Target, a phosphoesterase from Candidatus Bathyarchaeota archaeon: MTKMLIIGDTHIPERAERISLEIEKYLRNHEFNLVLCTGDLTSAKILSFLESIAKTYCVLGNMDDLDLPSEIKFRINELKIGIIHGDQIYPRGDERKLLNKAIENDLDVIISGHTHRLSIKEKKIHNKKVLLLNPGSATGVWSGGNASFIPSFIDITVSNEKIEGRALELYGRRFNITYFSFIKAT
Starting binder, a 65-residue minibinder: QRRRNRREFRRIQRNFRELYENMQERFFGAVRRGDGRRARFLYRPHAEHFEFLFRRLARFLRRLQ

In silico complex, binder last:
């Protein structure tokens, strides 16, 4: 079983001062094998913080001035996972274009950010299922679009070809948790 | 020092511009459509984010002296 944190768009220090205490406590009280980061951190201190939690795969966001790749692809068990920031997609968050990107790269899961709006979507095309994940903004800050203004992130566990996930939204000092699952099509 | 200050100032300006554009599209958009519930929901986040940016600008200005 592989436990992964999916997080991004913190925009520290440019739009927020810190990740909230509630989120920091959650991250430190759970064990993760990997951190998948959608970028727009923008401080190297935030990247160092994520690395202190677990091995971190982080992509370059449009506001970052860090030495990071624009895209990352990797495999966990039989699941092919891709990470992009999402500024390559216009209009921002366009699900069809995200799906097309996943198909072009033979992905089962595509992870993106940029919108600052948590989203979990499953799409089917040509007998293949693709999971589209967006952790939103961990600090709940604005974007150039329809940001939620709600701090959020995603926590998933991958076993075999199955994902069990929790999407967490921080309202005040309490988490609202949405559960989801995904099984690769045969 | 001077290059770092100019870079920081340009990033502050960019953040003010983007927040204002967000407010124009979403908050004022809701007001123009008569969507009072949405406008009231958006007010506090925008106000808080502008307060943050003004605090950031104030810190920057203190360093220019």
């Amino acid at each position: 079983m592989t436990k992964m944190l999916i997080i991004g768009d913190t925009h520290i220090p440019e739009r927020a001062e810190r990740i909230s205490l509630e989120i920091e406590k959650y991250l430190r009280n759970h064990e993760f094998n990997l951190v998948l980061c959608t970028g727009d951190l923008t401080s190297a201190k935030i990247l160092s913080f994520l690395e202190s939690i677990a091995k971190t795969y982080c992509v370059l966001g449009n506001m970052d001035d860090l030495d990071l790749p624009s895209e990352i692809k990797f495999r966990i068990n039989e699941l092919k996972i891709g990470i992009i920031h999402g500024d390559q997609i216009y209009p921002r968050g366009d699900e069809r274009k995200l799906l097309n990107k996943a198909i072009e790269n033979d992905l089962d899961v595509i992870i993106s950010g940029h919108t600052h709006r948590l989203s979990i979507k499953e799409k089917k095309i040509h007998n293949k299922k693709v999971l589209l994940l967006n952790p939103g903004s961990a600090t709940g800050v604005w974007s150039g679009g329809n940001a939620s203004f709600i701090p959020s992130f995603i926590d998933i566990t991958v076993s075999n070809e199955k994902i069990e996930g929790r999407a967490l939204e921080l309202y005040g000092r309490r988490f609202n948790i949405t559960y989801f699952s995904f099984i690769k099509a045969t | 020092q001077r290059r770092r200050n100019r870079r920081e100032f340009r990033r502050i300006q960019r953040n003010f511009r983007e927040l204002y554009e967000n407010m124009q599209e979403r908050f004022f958009g809701a007001v123009r459509r008569g969507d009072g519930r949405r406008a009231r929901f958006l007010y506090r986040p925008h106000a808080e984010h502008f307060e943050f940016l003004f605090r950031r600008l104030a810190r920057f200005l203190r360093r220019l002296q």

The site was built from target loops: Pro13 to Glu17, Asn62 and Met63, Arg117, and Thr139 to Ile150. It offered nonpolar surface at Trp142 and Phe149, charge at Glu14, Arg15, Glu17 and Arg117, and open backbone around Gly144 and Gly145. Two binder helices covered it. In helix 1, Arg11 paired with Glu14 and Leu19 lay on Trp142; in helix 2, Phe52 covered Glu14 to Glu17, while Leu42, Pro45, His46 and His49 gathered around Phe149. All structures and binding outcomes here were computed with a model, not measured. Each mutant was compared with the incumbent, the best design up to that point.

## Mutant 1: L19Q

The substitution L19Q replaced a helix 1 leucine whose nonpolar side chain rested against target Trp142. Introducing it gave a large predicted decline in binding, and the starting design remained the incumbent. The model did not place Gln19 confidently, so no new contacts could be read. A likely reason is that a polar side chain suited the tryptophan surface less well than leucine.

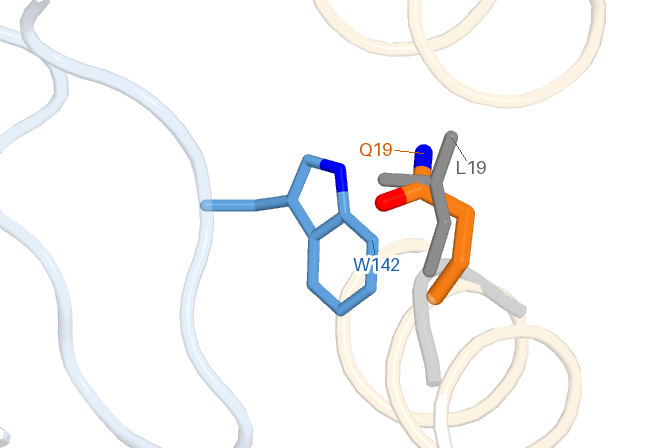
L19Q beside target Trp142, with the old side chain in gray, the new one in orange and the target in blue. Throughout, dashed lines are the polar contacts of just the one model drawn; only those that persist from model to model count as bonds in the text.

## Mutant 2: E25R/R38E

This mutant reversed two charges. Glu25, in helix 1, made only marginal contact with target Gly144; Arg38, in helix 2, had no steady target contact. E25R/R38E appeared beneficial to predicted binding and became the incumbent. Arg25 hydrogen-bonded to the backbone of Gly144 and Gly145 and lay against Gly145, whereas Glu38 still touched nothing. The new arginine contacts probably helped, although the two substitutions were not separated.

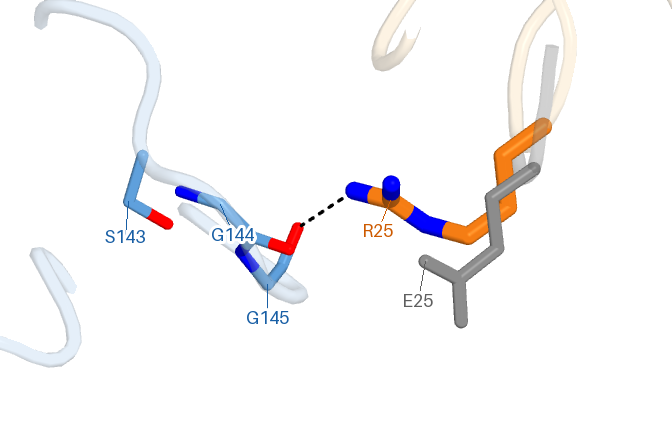
E25R beside target Ser143, Gly144 and Gly145.

## Mutant 3: N15D

Asn15, in helix 1, hydrogen-bonded to target Glu14 and Arg15 and rested against Trp142. Variant N15D was annotated as affinity-enhancing by prediction and was carried forward. Asp15 kept its contact with Trp142 and formed a salt bridge with target Arg15. Gaining a negative charge next to that arginine is the likely reason.

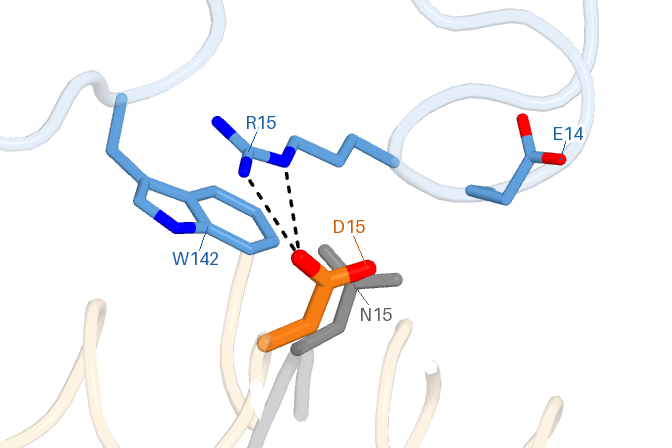
N15D beside target Glu14, Arg15 and Trp142.

## Mutant 4: R26Q

Arg26, in helix 1, lay against target Asn146 and Phe149 and hydrogen-bonded to Asn146 and to the backbone of Ala147, but it also sat close to target Arg117, a like charge. On the matter of R26Q, predicted binding improved, and the mutant became the incumbent. Gln26 kept the Asn146 contact and the hydrogen bond to the Ala147 backbone. Relief of the repulsion from Arg117 probably outweighed the lost contacts.

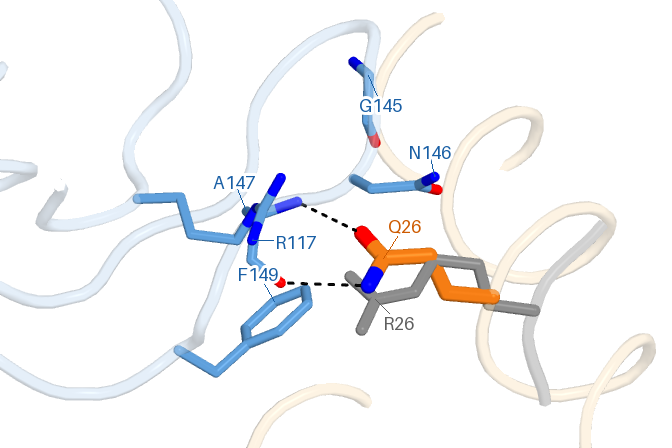
R26Q beside target Arg117, Gly145, Asn146, Ala147 and Phe149.

## Mutant 5: H46Y/F52L

Both substitutions were in helix 2. His46 rested against target Phe149, and Phe52 covered Glu14, Arg15, Ala16 and Glu17. Introducing H46Y/F52L gave a large predicted decline in binding, so the incumbent stayed. Tyr46 still met Phe149, but Leu52 no longer reached Glu14, and a new salt bridge between binder Arg55 and target Glu17 did not compensate. The smaller, non-aromatic Leu52 may have covered the loop less well, though the pair was not separated.

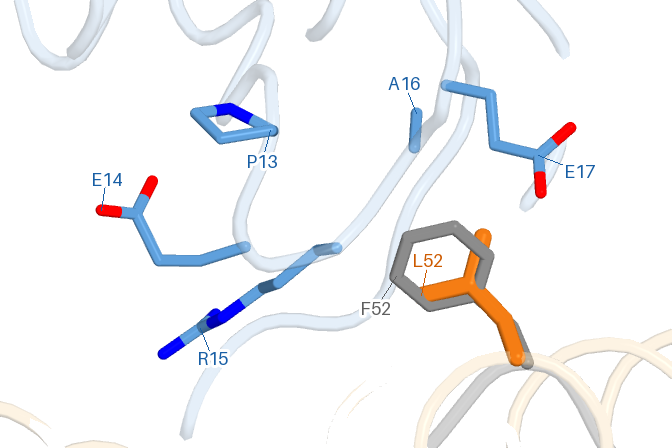
F52L beside target Pro13, Glu14, Arg15, Ala16 and Glu17.

## Mutant 6: L19T

L19T returned to the helix 1 leucine lying on target Trp142, this time introducing a smaller, partly polar side chain. It appeared strongly detrimental to predicted binding, and the incumbent was kept. Thr19 was not confidently placed. As with glutamine, the likely cause was lost nonpolar contact with the tryptophan.

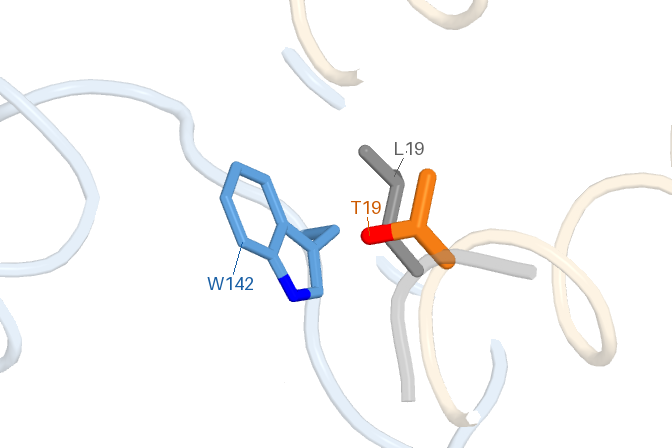
L19T beside target Trp142.

## Mutant 7: E18I/P45I/F52R

Glu18, in helix 1, formed a salt bridge with target Arg15 and touched Trp142, Ser143 and Gly144. In helix 2, Pro45 met Phe149 and Phe52 covered Glu14 to Glu17. Variant E18I/P45I/F52R was annotated as strongly affinity-lowering by prediction, and the incumbent was retained. Ile45 kept Phe149, but Ile18 made only slight contacts, and Arg52 just grazed Arg15 and Val141. Placing a positive charge near target Arg15 may have hurt, but three simultaneous changes prevent a firm assignment.

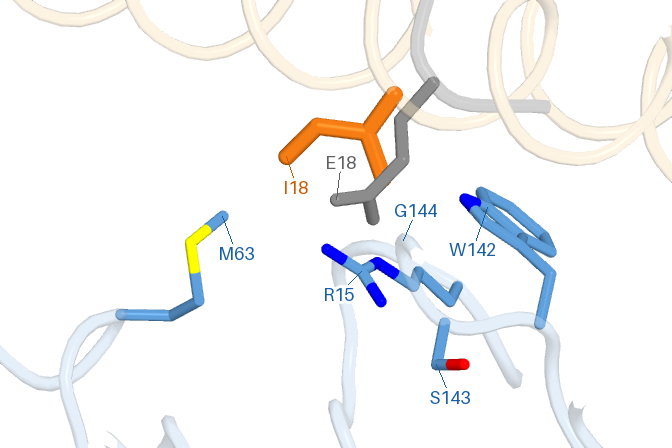
E18I beside target Arg15, Met63, Trp142, Ser143 and Gly144.

## Mutant 8: F52E

F52E tested the helix 2 phenylalanine alone, with its contacts to target Glu14, Arg15, Ala16 and Glu17. On the matter of F52E, predicted binding suffered badly, and the incumbent stayed. Glu52 held no steady target contact. An acidic side chain was probably a poor match for a loop that carries Glu14 and Glu17.

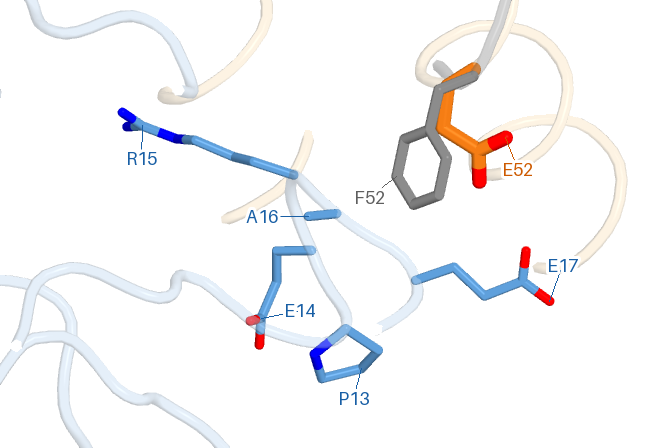
F52E beside target Pro13, Glu14, Arg15, Ala16 and Glu17.

## Mutant 9: E18L/H46I

Here Glu18 gave up its salt bridge with target Arg15, and His46, which rested against Phe149, became isoleucine. Introducing E18L/H46I produced no clear shift in predicted binding, and the incumbent was kept. Leu18 touched Arg15, Trp142, Ser143 and Gly144 only lightly, while Ile46 still met Phe149. New polar contacts elsewhere, including a hydrogen bond from binder Arg25 to target Asn146, may have offset the lost salt bridge.

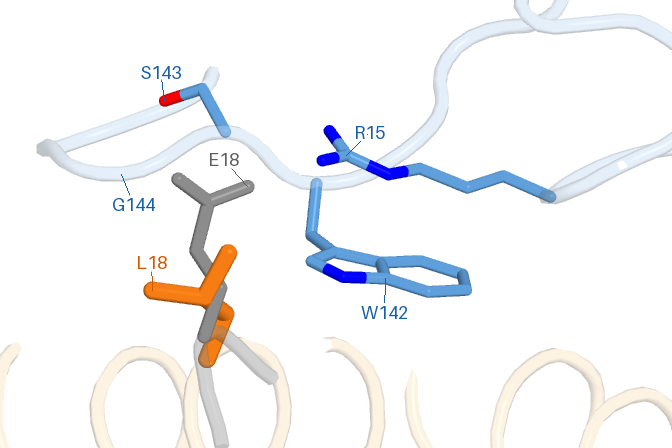
E18L beside target Arg15, Trp142, Ser143 and Gly144.

## Mutant 10: E18L/N22S/P45R

E18L was repeated with two other substitutions. Asn22, in helix 1, hydrogen-bonded to the backbone of target Ser143 and Gly145 and touched Phe149; Pro45, in helix 2, rested against Phe149. E18L/N22S/P45R appeared beneficial to predicted binding and became the incumbent. Leu18 and Ser22 made only light contacts, but Arg45 stayed on Phe149 and added a hydrogen bond to its backbone. Binder Arg11 also paired with Glu14 again, and Arg25 reached Asn146. These polar gains may explain the result, but no single substitution can be credited.

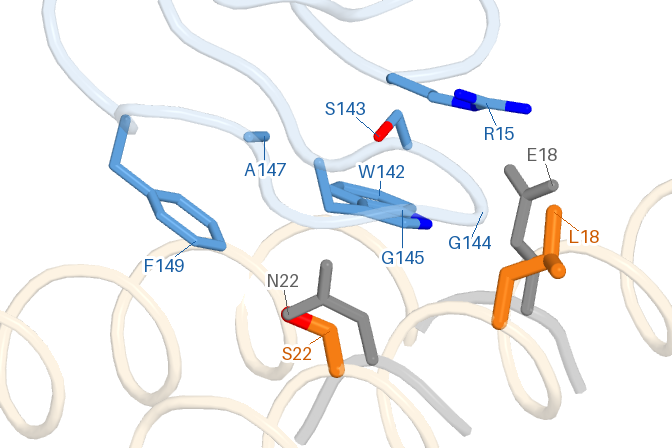
E18L and N22S beside target Arg15, Trp142, Ser143, Gly144, Gly145, Ala147 and Phe149.

## Mutant 11: S22M/R25Q

Ser22 only grazed target Trp142 and Phe149, whereas Arg25 hydrogen-bonded to Asn146 and the Gly145 backbone and lay against Gly145. Variant S22M/R25Q was annotated as strongly affinity-lowering by prediction, leaving the incumbent in place. Met22 gained contact with Ser143, Gly144 and Gly145, but Gln25 had none that was steady, and binder Arg11 and Arg56 lost their salt bridges with Glu14. Loss of the arginine contacts is a plausible cause, though not an isolated one.

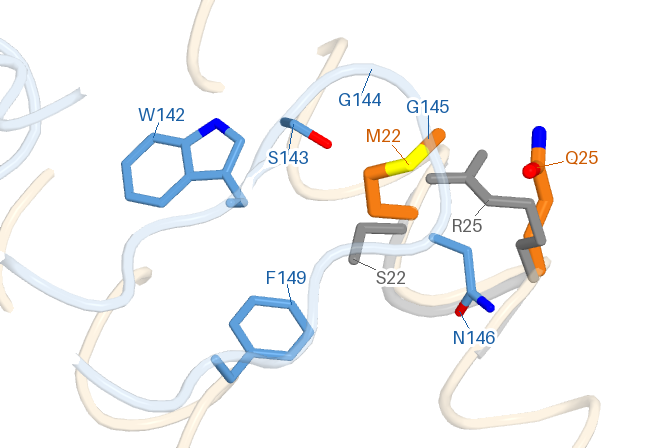
S22M and R25Q beside target Trp142, Ser143, Gly144, Gly145, Asn146 and Phe149.

## Mutant 12: D15S/R25Q/Q26L

All three substitutions were in helix 1. Asp15 paired with target Arg15 and touched Trp142, Arg25 held Gly145 and Asn146, and Gln26 lay on Asn146 and hydrogen-bonded to the Ala147 backbone. On the matter of D15S/R25Q/Q26L, predicted binding suffered, and the incumbent stayed. Ser15 kept only a hydrogen bond from its own backbone to Trp142, Gln25 again had no steady contact, and Leu26 exchanged its hydrogen bond for contact with Phe149. The combined loss of polar contacts probably mattered.

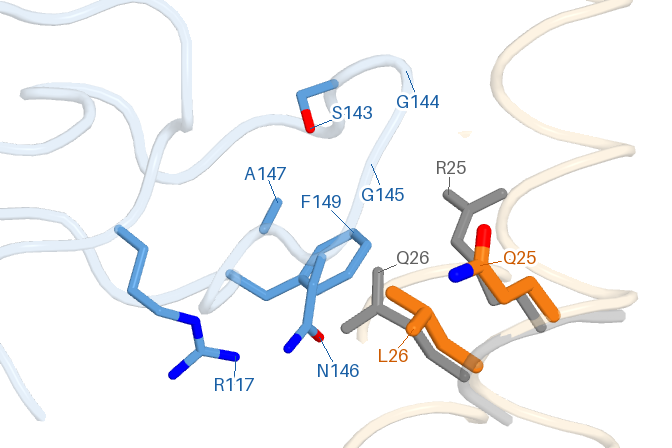
R25Q and Q26L beside target Arg117, Ser143, Gly144, Gly145, Asn146, Ala147 and Phe149.

## Mutant 13: S22I/R25N/L53E

This mutant changed the lightly placed Ser22, the Arg25 that held Gly145 and Asn146, and the helix 2 residue Leu53, which rested on target Trp142. Introducing S22I/R25N/L53E gave a large predicted decline in binding, and the incumbent was kept. None of the new side chains was confidently placed. A charged Glu53 was probably unsuited to Trp142, but the individual effects remain unknown.

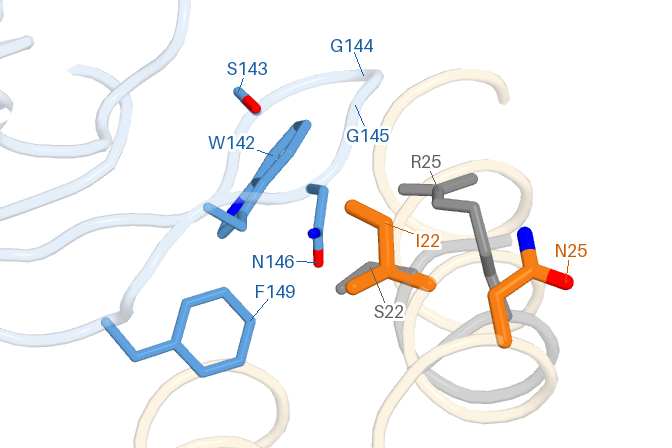
S22I and R25N beside target Trp142, Ser143, Gly144, Gly145, Asn146 and Phe149.

## Mutant 14: F41M/H46F/L53F

In helix 2, Phe41 and His46 both rested on target Phe149, and Leu53 on Trp142. F41M/H46F/L53F appeared strongly detrimental to predicted binding, and the incumbent stayed. Phe46 kept Phe149, but Met41 and Phe53 had no steady target contact. All three new side chains were nonpolar, so polarity does not explain the decline; the larger Phe53 may have fitted poorly.

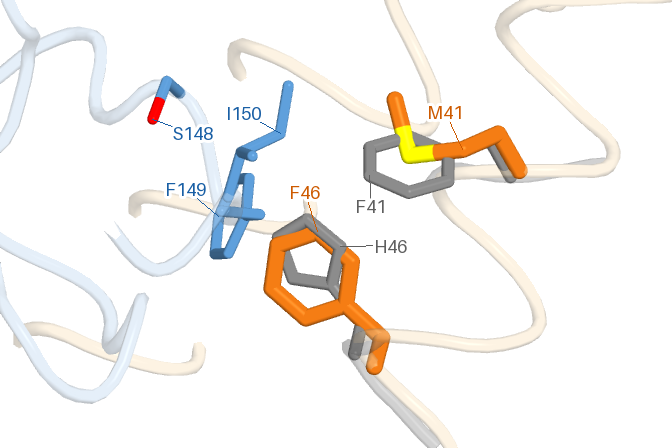
F41M and H46F beside target Ser148, Phe149 and Ile150.

## Mutant 15: L42M

Leu42, in helix 2, rested against target Phe149. Variant L42M was annotated as roughly affinity-preserving by prediction, and the incumbent was retained. Met42 kept the same contact, and binder Arg7 gained a salt bridge with target Asp65 without a clear benefit. Exchanging one nonpolar side chain for another probably changed little.

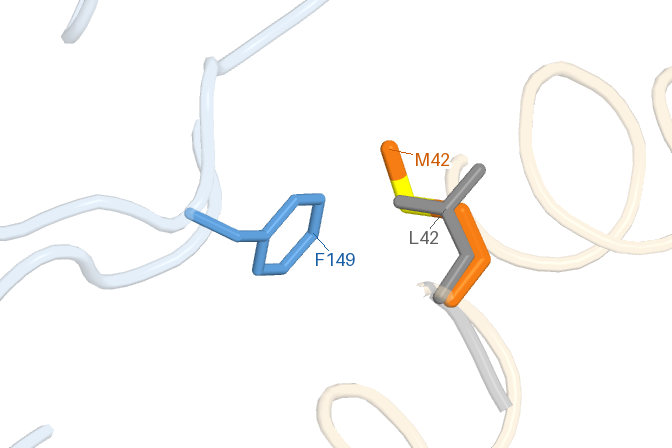
L42M beside target Phe149.

## Final design and what the site favored

The best design overall was mutant 10, predicted to bind far better than the starting design. It combined N15D, E18L, N22S, E25R, R26Q, R38E and P45R.

Final binder: QRRRNRREFRRIQRDFRLLYESMQRQFFGAVRRGDGREARFLYRRHAEHFEFLFRRLARFLRRLQ

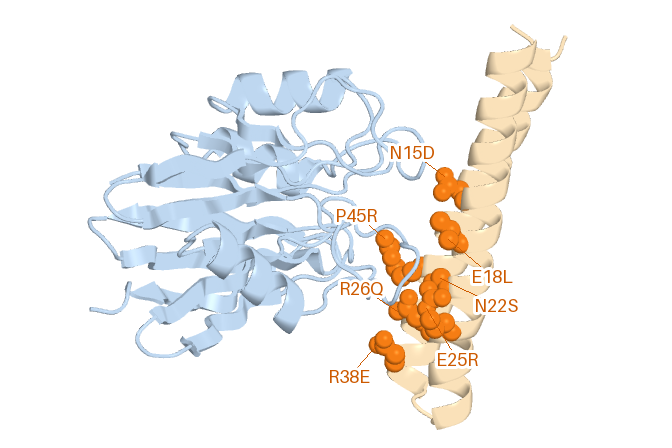
The whole final complex, with the target in pale blue, the binder in pale orange and the side chains that differ from the start as orange spheres.

The predictions favored a nonpolar anchor on target Trp142. Leucine at position 19 was the clearest case, since glutamine and threonine each failed alone. Leu53 probably served the same surface, but was replaced only in combinations. Phe52 should stay aromatic over Glu14 to Glu17: glutamate failed alone, and leucine and arginine failed in company. Around Phe149, position 42 accepted leucine or methionine, and Arg45 was part of an improved combination.

Charge had to match its neighbors. Aspartate at position 15 suited target Arg15, and glutamine at position 26 was preferred to arginine near Arg117. Arginine at position 25 appeared valuable for reaching Gly145 and Asn146, since every mutant that lost it declined, though always alongside other changes. Position 18 tolerated leucine in two combinations, so its salt bridge seemed dispensable. The main things to avoid were polar replacements at Leu19, an acid at position 52 and a positive charge close to Arg117.